# An antibody Fv against a streptococcal sensory transduction regulator

A phenylalanine in a target loop, nestled against CDR-H2, was the landmark of this site on the Streptococcus sensory transduction regulator. All structures and outcomes here were computed rather than measured, and may be mistaken.

Target: MDQINEKFQQFLSGKNFVLKKQGTDHSWIYQGKLQITEFHMVDFAIQLDKEDKEAIYQIVFTNIAYCRNLKEYSEWVTLINELNVEQAGSYYFCIDNDGKVFLRHIGIVKDDLEQLFRILTSAGEVIRQASQKIEHQFGVTVIL

Starting Fv: VH: QVQLQESGPGLVKPSETLSLTCTVSGFSVSKDLWHWVRQAPGKGLEWLGVIFFGGKALYNTPFTSRLTISVDTSKNQFSLKLSSVTAADTAVYYCARLHIDHDQHWGQGTLVTVSS VL: EIVLTQSPDFQSVTPKEKVTITCRASQSVRKNLHWYQQKPDQSPKLLIKHADELESGIPSRFSGSGSGTDFTLTINSLEAEDAATYYCQQIYSYPFTFGQGTKLEIK

Modelled complex:
């Protein structure tokens, strides 16, 4: 009744890609970290719906950047929009009301688990380029 | 509440290694960024470096070859080692938590004299 | 490296007068600049964060202004306890450099 998650777990095991996992009523949640630079590591979570044939999934990357001076919030929103137009690819950047920046991707997977894995691992370069532009405009934004 | 306390020898001979420890209480050393700042007698403040919660350190340019900052999570401490010291390294050394969103915390400072 | 240049290096001031200290950055740091007070044999004390935000517990006679490359610390009515050395620090990019300091004395 959950063949896609069973296959995904076998796929990750075959890659020796160990993630913390937790089952819920409707999905599995897989958590890990992605190294962006020597001094910057982001967290990610994959939520993959429990299905046999095709499943909706989402990946959220957090600890990307932080708008520490909320007087600058409108300038941050402007930059986030520019990043989404030019550099985000199949992902989208968001900034919450507390100024925390995250990246999100929503997709559907049938049997192409390699593509799901590529979407996960390719986000690093998207985040690295975005972080570089954010730091150029606003300075150091490392989240603690 | 977070408190920082420097400790180490107050006198170091030229060419030897200056070694200081900052003991952190009230917060886990593994969950924040920790800074070292020094001040030569009668001079201004000089930022030395920072250690990230992942154990990587970033140093001010003049110190990249001589300075090591490290963390000991079992003792909740972070440390500074400055090799090949000269009289120019005589200063008060401060450890600090310079969190930009919350209150800053500074140690009281410890004077280290480099003298024969 | 971003160089911060303070002015003046030293100022002797009569109590109750207005004092202005400036800090100039070698490149824009936006509002990522802090002001500190340091009294003899004490650790630096944060006064102003992000150029113009007064730190909790600091008297309202202290204020900060500026953005980009030019910043000002103002003490509106100087009190005797304000005799100290004042530093700006940029927190825009590593290394987090300090200005050379401004020593303030009371006449």
């Amino acid at each position: 009744m959950d063949q896609i998650n069973e296959k995904f777990q076998q796929f990750l095991s075959g890659k020796n890609f160990v993630l913390k996992k937790q089952g819920t009523d409707h999905s599995w949640i897989y958590q890990g970290k992605l190294q962006i630079t020597e001094f910057h590591m982001v967290d990610f979570a994959i939520q993959l719906d429990k299905e046999d044939k095709e499943a909706i999934y989402q990946i959220v990357f957090t600890n990307i950047a932080y708008c520490r001076n909320l007087k600058e919030y409108s300038e941050w929103v402007t930059l986030i929009n520019e990043l989404n137009v030019e550099q985000a690819g199949s992902y989208y950047f968001c900034i919450d009301n507390d100024g925390k920046v995250f990246l999100r991707h929503i997709g559907i997977v049938k049997d192409d688990l390699e593509q799901l894995f590529r979407i996960l691992t390719s986000a690093g370069e998207v985040i690295r380029q975005a972080s570089q532009k954010i730091e150029h405009q606003f300075g150091v934004t490392v989240i603690l | 509440q977070v408190q920082l306390q420097e400790s180490g020898p107050g006198l170091v001979k030229p060419s030897e290694t200056l070694s200081l420890t900052c003991t952190v209480s009230g917060f886990s050393v593994s969950k924040d960024l920790w800074h070292w700042v020094r001040q030569a007698p009668g001079k201004g403040l000089e930022w030395l470096g920072v250690i990230f919660f992942g154990g990587k350190a970033l140093y001010n340019t003049p110190f990249t070859s001589r300075l090591t900052i490290s963390v000991d999570t079992s003792k909740n401490q972070f440390s500074l080692k400055l090799s090949s010291v000269t009289a120019a390294d005589t200063a008060v050394y401060y450890c600090a938590r310079l969190h930009i969103d919350h209150d800053q915390h500074w140690g009281q400072g410890t004077l280290v004299t480099v003298s024969s | 490296e971003i160089v911060l240049t303070q002015s003046p290096d030293f100022q002797s001031v009569t109590p109750k007068e207005k004092v202005t200290i400036t800090c100039r950055a070698s490149q824009s740091v936006r509002k990522n600049l802090h002001w500190y007070q340091q009294k003899p044999d004490q650790s630096p004390k944060l006064l102003i964060k992000h150029a113009d935000e007064l730190e909790s517990g600091i008297p309202s006679r202290f204020s900060g202004s500026g953005s980009g490359t030019d910043f000002t610390l103002t003490i509106n009515s100087l009190e005797a306890e304000d005799a100290a050395t004042y530093y700006c620090q940029q927190i825009y990019s590593y290394p987090f450099t300090f200005g050379q300091g401004t020593k303030l004395e009371i006449k």

Numbering runs sequentially along each chain; binder residues are marked VH or VL, and unmarked residues are the target's. CDR-H2 held that phenylalanine, Phe39, while CDR-H3 met Tyr66 and Arg68. VL contacted Lys71, Glu72, Glu75 and the stretch from His136 to Val140. Each variant was built on the best design so far, the template.

## 1. VL I91D

VL Ile91 had no lasting contact with the target. With aspartate there, predicted affinity increased, and this became the template. VL Asp91 formed a salt bridge and a backbone hydrogen bond with Arg68, probably helping by giving that charge a partner no hydrocarbon side chain could supply.

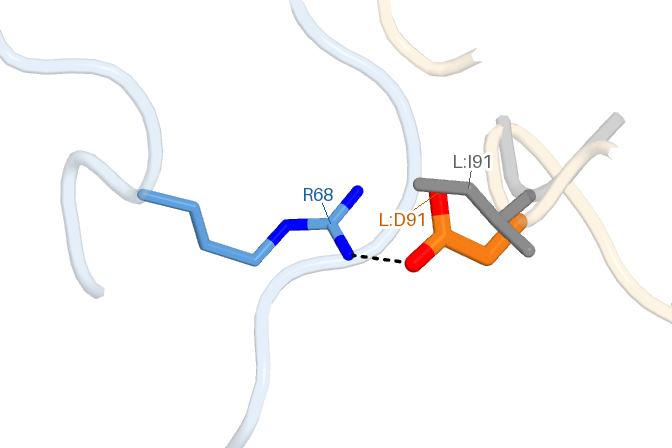
VL I91D beside Arg68, with the old side chain gray, the new one orange and the target blue. In every panel, a dashed line is a polar contact in that particular model; only those that persist from model to model count as bonds in the text.

## 2. VL N32K+Y92S

VL Asn32 grazed Arg68 and Phe138; VL Tyr92 lay against Phe138 and Gly139 and hydrogen-bonded to the His136 and Val140 backbones. The modelled interface deteriorated. VL Lys32 bonded to the Phe138 backbone, but VL Ser92 hardly reached Val140, the pose shifted, and VL Arg30 lost its salt bridges to Glu72 and Glu75. Removing the ring was a plausible cause, though neither swap was tested alone.

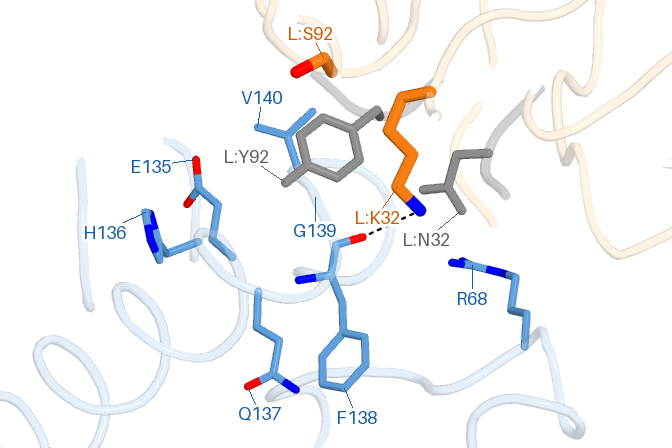
VL N32K+Y92S with Arg68 and Glu135 through Val140.

## 3. VH G54I

VH Gly54, in CDR-H2, made no consistent contact. Predicted affinity was essentially unchanged, and the template stayed. VH Ile54 leaned on Phe39, perhaps offset by contacts lost elsewhere with Leu144 and Lys71.

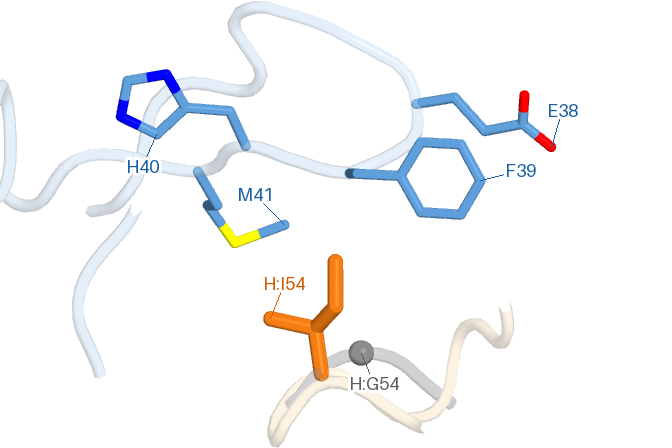
VH G54I beside Glu38, Phe39, His40 and Met41.

## 4. VH L33Q

In CDR-H1, VH Leu33 only brushed Ile143. The variant was about level by the score and was not kept. Glutamine hydrogen-bonded to the Ile143 backbone, which may merely have repaid the cost of taking its amide out of water.

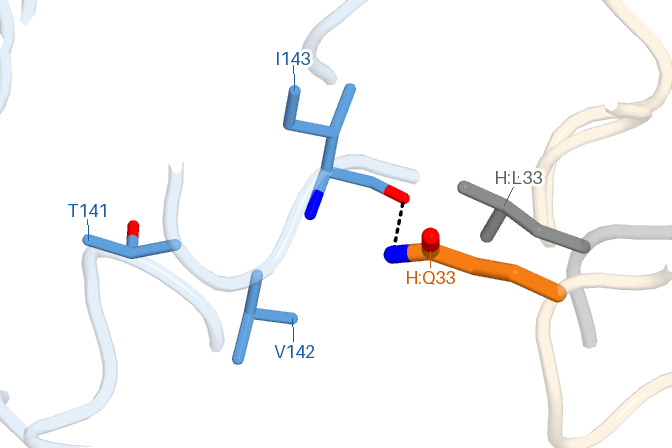
VH L33Q with Thr141, Val142 and Ile143.

## 5. VH F53P+H102E and VL Y92F

VH Phe53 rested on Ile143 and Leu144, VH His102 skimmed Tyr66 and Leu144, and VL Tyr92 still bonded to His136 beside Phe138. Together the swaps brought a predicted gain and were carried forward. VH Pro53 kept Leu144, while VH Glu102 had no stable partner. VL Phe92 gave up the His136 bond, retained the other contacts and added packing against Gln137. A plain ring may suit that helix end better, but its share could not be isolated.

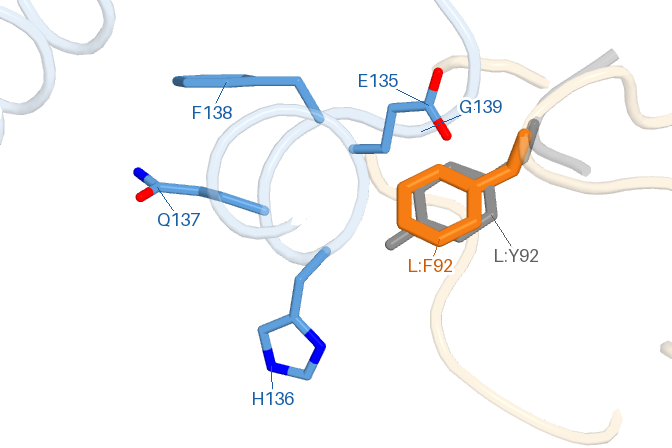
VL Y92F against Glu135 through Gly139.

## 6. VH L33W and VL F92Y

VH Leu33 lightly touched Ile143, and VL Phe92 covered Gln137 through Gly139. This pair was predicted to weaken binding, although the tryptophan packed against Val142 and Ile143 and the tyrosine bonded to the Gln137 backbone. A preference for phenylalanine over tyrosine would fit variant 5, but the bulky tryptophan could equally have been responsible.

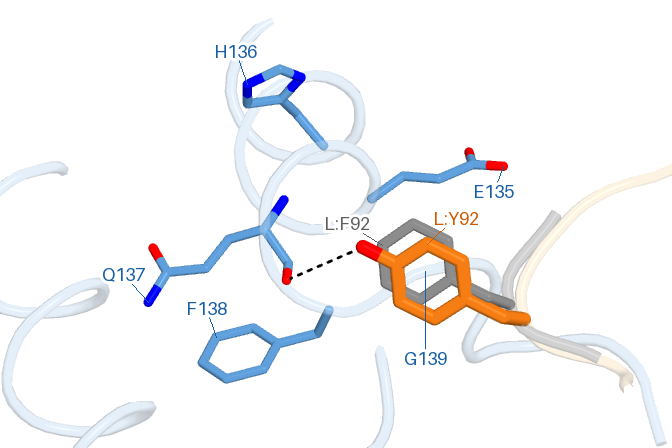
VL F92Y against Glu135 through Gly139.

## 7. VH A57M

VH Ala57 sat at the fringe of Phe39. Methionine was inferior by the score. It touched Phe39 just as faintly, so the contacts offered no explanation.

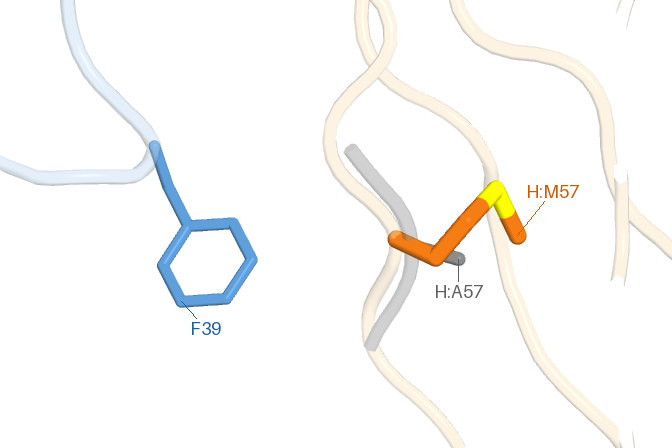
VH A57M near Phe39.

## 8. VH K31R and VL N32P+D91P

VH Lys31 grazed Leu144, VL Asn32 bonded to the Phe138 backbone in this template, and VL Asp91 paired with Arg68. The predicted loss was large. VH Arg31 remained peripheral, and the prolines gave up both the hydrogen bond and the salt bridge. Those losses, possibly with proline strain in the VL loops, were the likeliest reason.

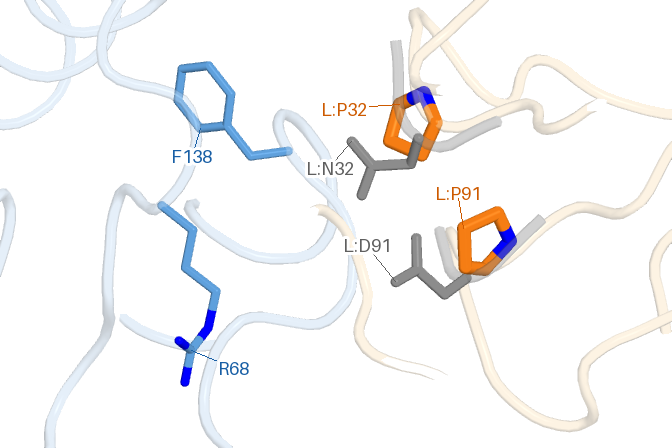
VL N32P+D91P with Arg68 and Phe138.

## 9. VH A57Y and VL K31G+E53W

The old contacts were all marginal: VH Ala57 with Phe39, VL Lys31 with Asn69, and VL Glu53 with Asn69 and Lys71. Predicted affinity hardly moved, leaving the template in place. None of the replacements engaged the target firmly, which probably explained the indifference, although VL Phe96 slipped off Val140.

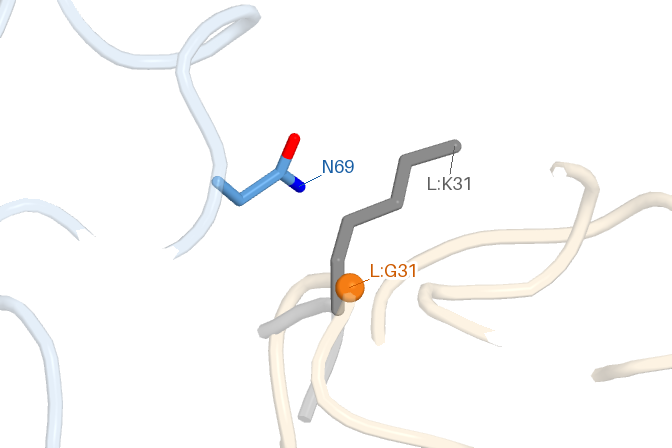
VL K31G near Asn69.

## 10. VH G54I and VL K31Y

VH Gly54 still lacked a partner, and VL Lys31 scarcely reached Asn69. The modelled interface improved, and both swaps entered the template. VH Ile54 fitted against Gln35, Phe39 and Met41, while VL Tyr31 spread over Asn69, Lys71 and Glu72. The neutral result of variant 3 pointed toward the tyrosine, but the isoleucine packed more broadly here, so both may have contributed.

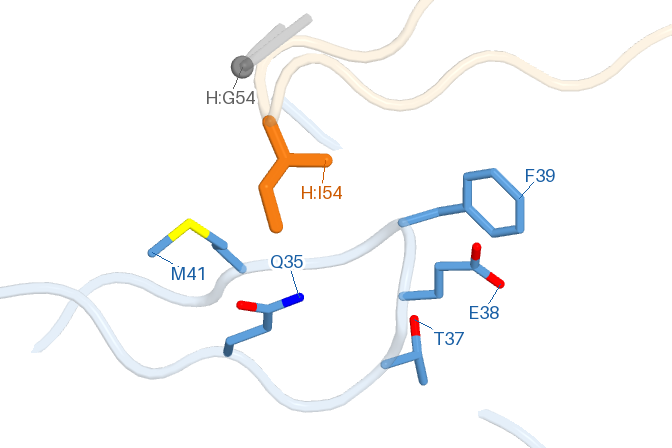
VH G54I with Gln35, Thr37, Glu38, Phe39 and Met41.

## 11. VH F52Y and VL Y31N+D52E

VH Phe52 pressed on Phe39, VL Tyr31 covered Asn69, Lys71 and Glu72, and VL Asp52 paired with Lys71. Predicted affinity decreased sharply. VH Tyr52 held on to Phe39, but VL Asn31 made only glancing contact, VL Glu52 lost the salt bridge, and VL Asp91 lost its backbone bond to Arg68. The damage probably lay in VL, where keeping the negative charge was not enough to hold Lys71.

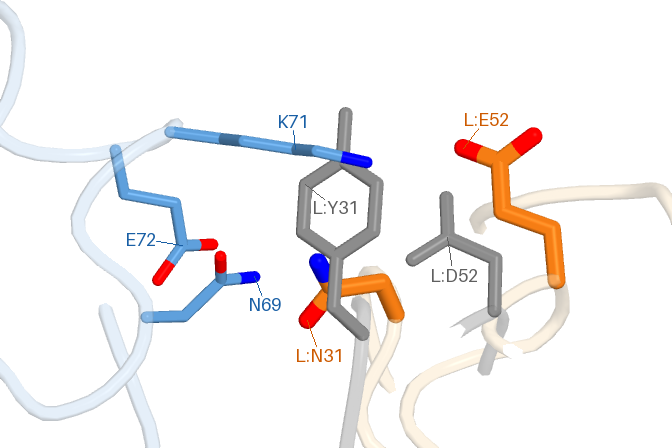
VL Y31N+D52E with Asn69, Lys71 and Glu72.

## 12. VH H99W+D101Y and VL F92M

VH His99 lay on Val142, VH Asp101 touched Tyr66 and paired with Arg68, and VL Phe92 covered Phe138 and Gly139. There was no clear predicted gain or loss, and nothing was adopted. VH Trp99 met Arg68 and Thr141, VH Tyr101 kept Tyr66 without the salt bridge, and VL Met92 reproduced the ring's contacts. The new packing, with hydrogen bonds gained by VL Asn32, may have compensated for the missing charge.

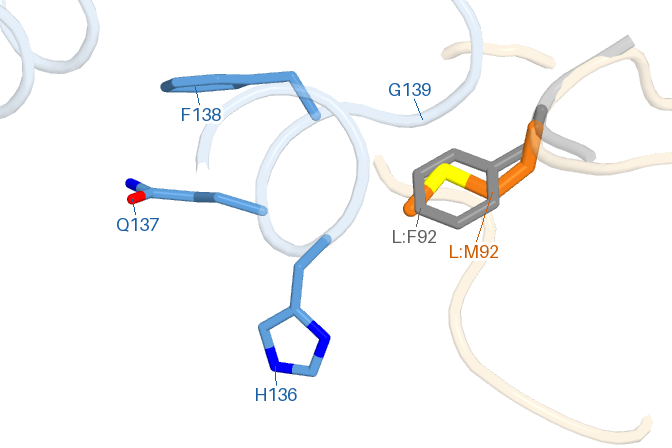
VL F92M against His136 through Gly139.

## 13. VH D101R

This swap reversed the charge of VH Asp101, which contacted Tyr66 and Arg68. The variant roughly tied with the template by the score and was set aside. The arginine packed against Tyr66 and hydrogen-bonded to it and to the target's Asp98 backbone, apparently a fair trade for the salt bridge.

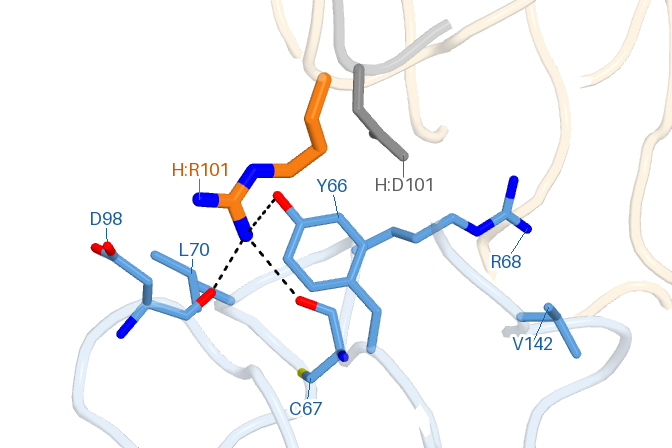
VH D101R with the target's Tyr66, Arg68 and Asp98.

## 14. VL H34Y+H50W

VL His34 brushed Arg68, and VL His50 rested on Arg68 and Asn69. Predicted binding held about steady, so the template stood. VL Tyr34 stayed marginal, while VL Trp50 kept the packing and added a backbone hydrogen bond with Lys71. That was perhaps cancelled as VH Asp101 and VL Asp91 lost polar contacts with Arg68 and VL Tyr31 left Lys71.

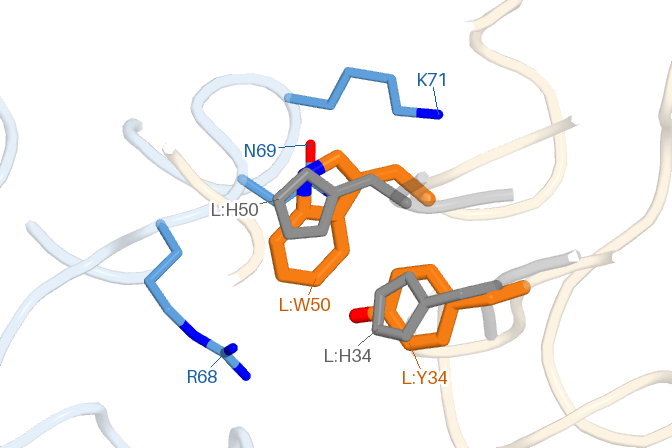
VL H34Y+H50W with Arg68, Asn69 and Lys71.

## What this target wants

Variant 10 was the best overall, far superior to the start by the score, with a confidently predicted interface. It carried VH F53P+G54I+H102E and VL K31Y+I91D+Y92F.

Final Fv: VH: QVQLQESGPGLVKPSETLSLTCTVSGFSVSKDLWHWVRQAPGKGLEWLGVIFPIGKALYNTPFTSRLTISVDTSKNQFSLKLSSVTAADTAVYYCARLHIDEDQHWGQGTLVTVSS VL: EIVLTQSPDFQSVTPKEKVTITCRASQSVRYNLHWYQQKPDQSPKLLIKHADELESGIPSRFSGSGSGTDFTLTINSLEAEDAATYYCQQDFSYPFTFGQGTKLEIK

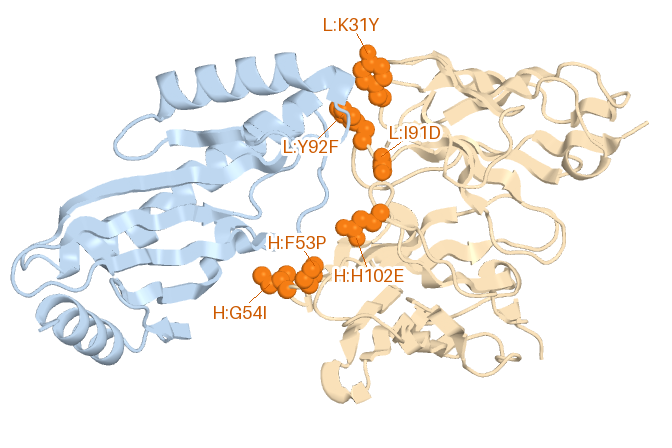
The final complex, with the target pale blue, the binder pale orange and side chains changed from the start as orange spheres.

The predictions most directly favored aspartate at VL 91, facing Arg68. Nearby, they favored designs with VL Asp52 on Lys71, VL Arg30 on Glu72 and Glu75, and a broad tyrosine ring at VL 31. They leaned toward a sizeable nonpolar side chain at VL 92 against Phe138, phenylalanine or possibly methionine, with VL Tyr94 and Phe96 on Val140. Phe39 was best served by a hydrophobic cradle of VH Phe52, Ile54 and Leu58, whereas VH 101 tolerated quite different side chains that kept contact with Tyr66.

The swaps to avoid, mostly judged in combination, were prolines at VL 32 and 91, serine at VL 92, asparagine at VL 31 with glutamate at VL 52, and methionine at VH 57. An added contact alone often brought no predicted gain.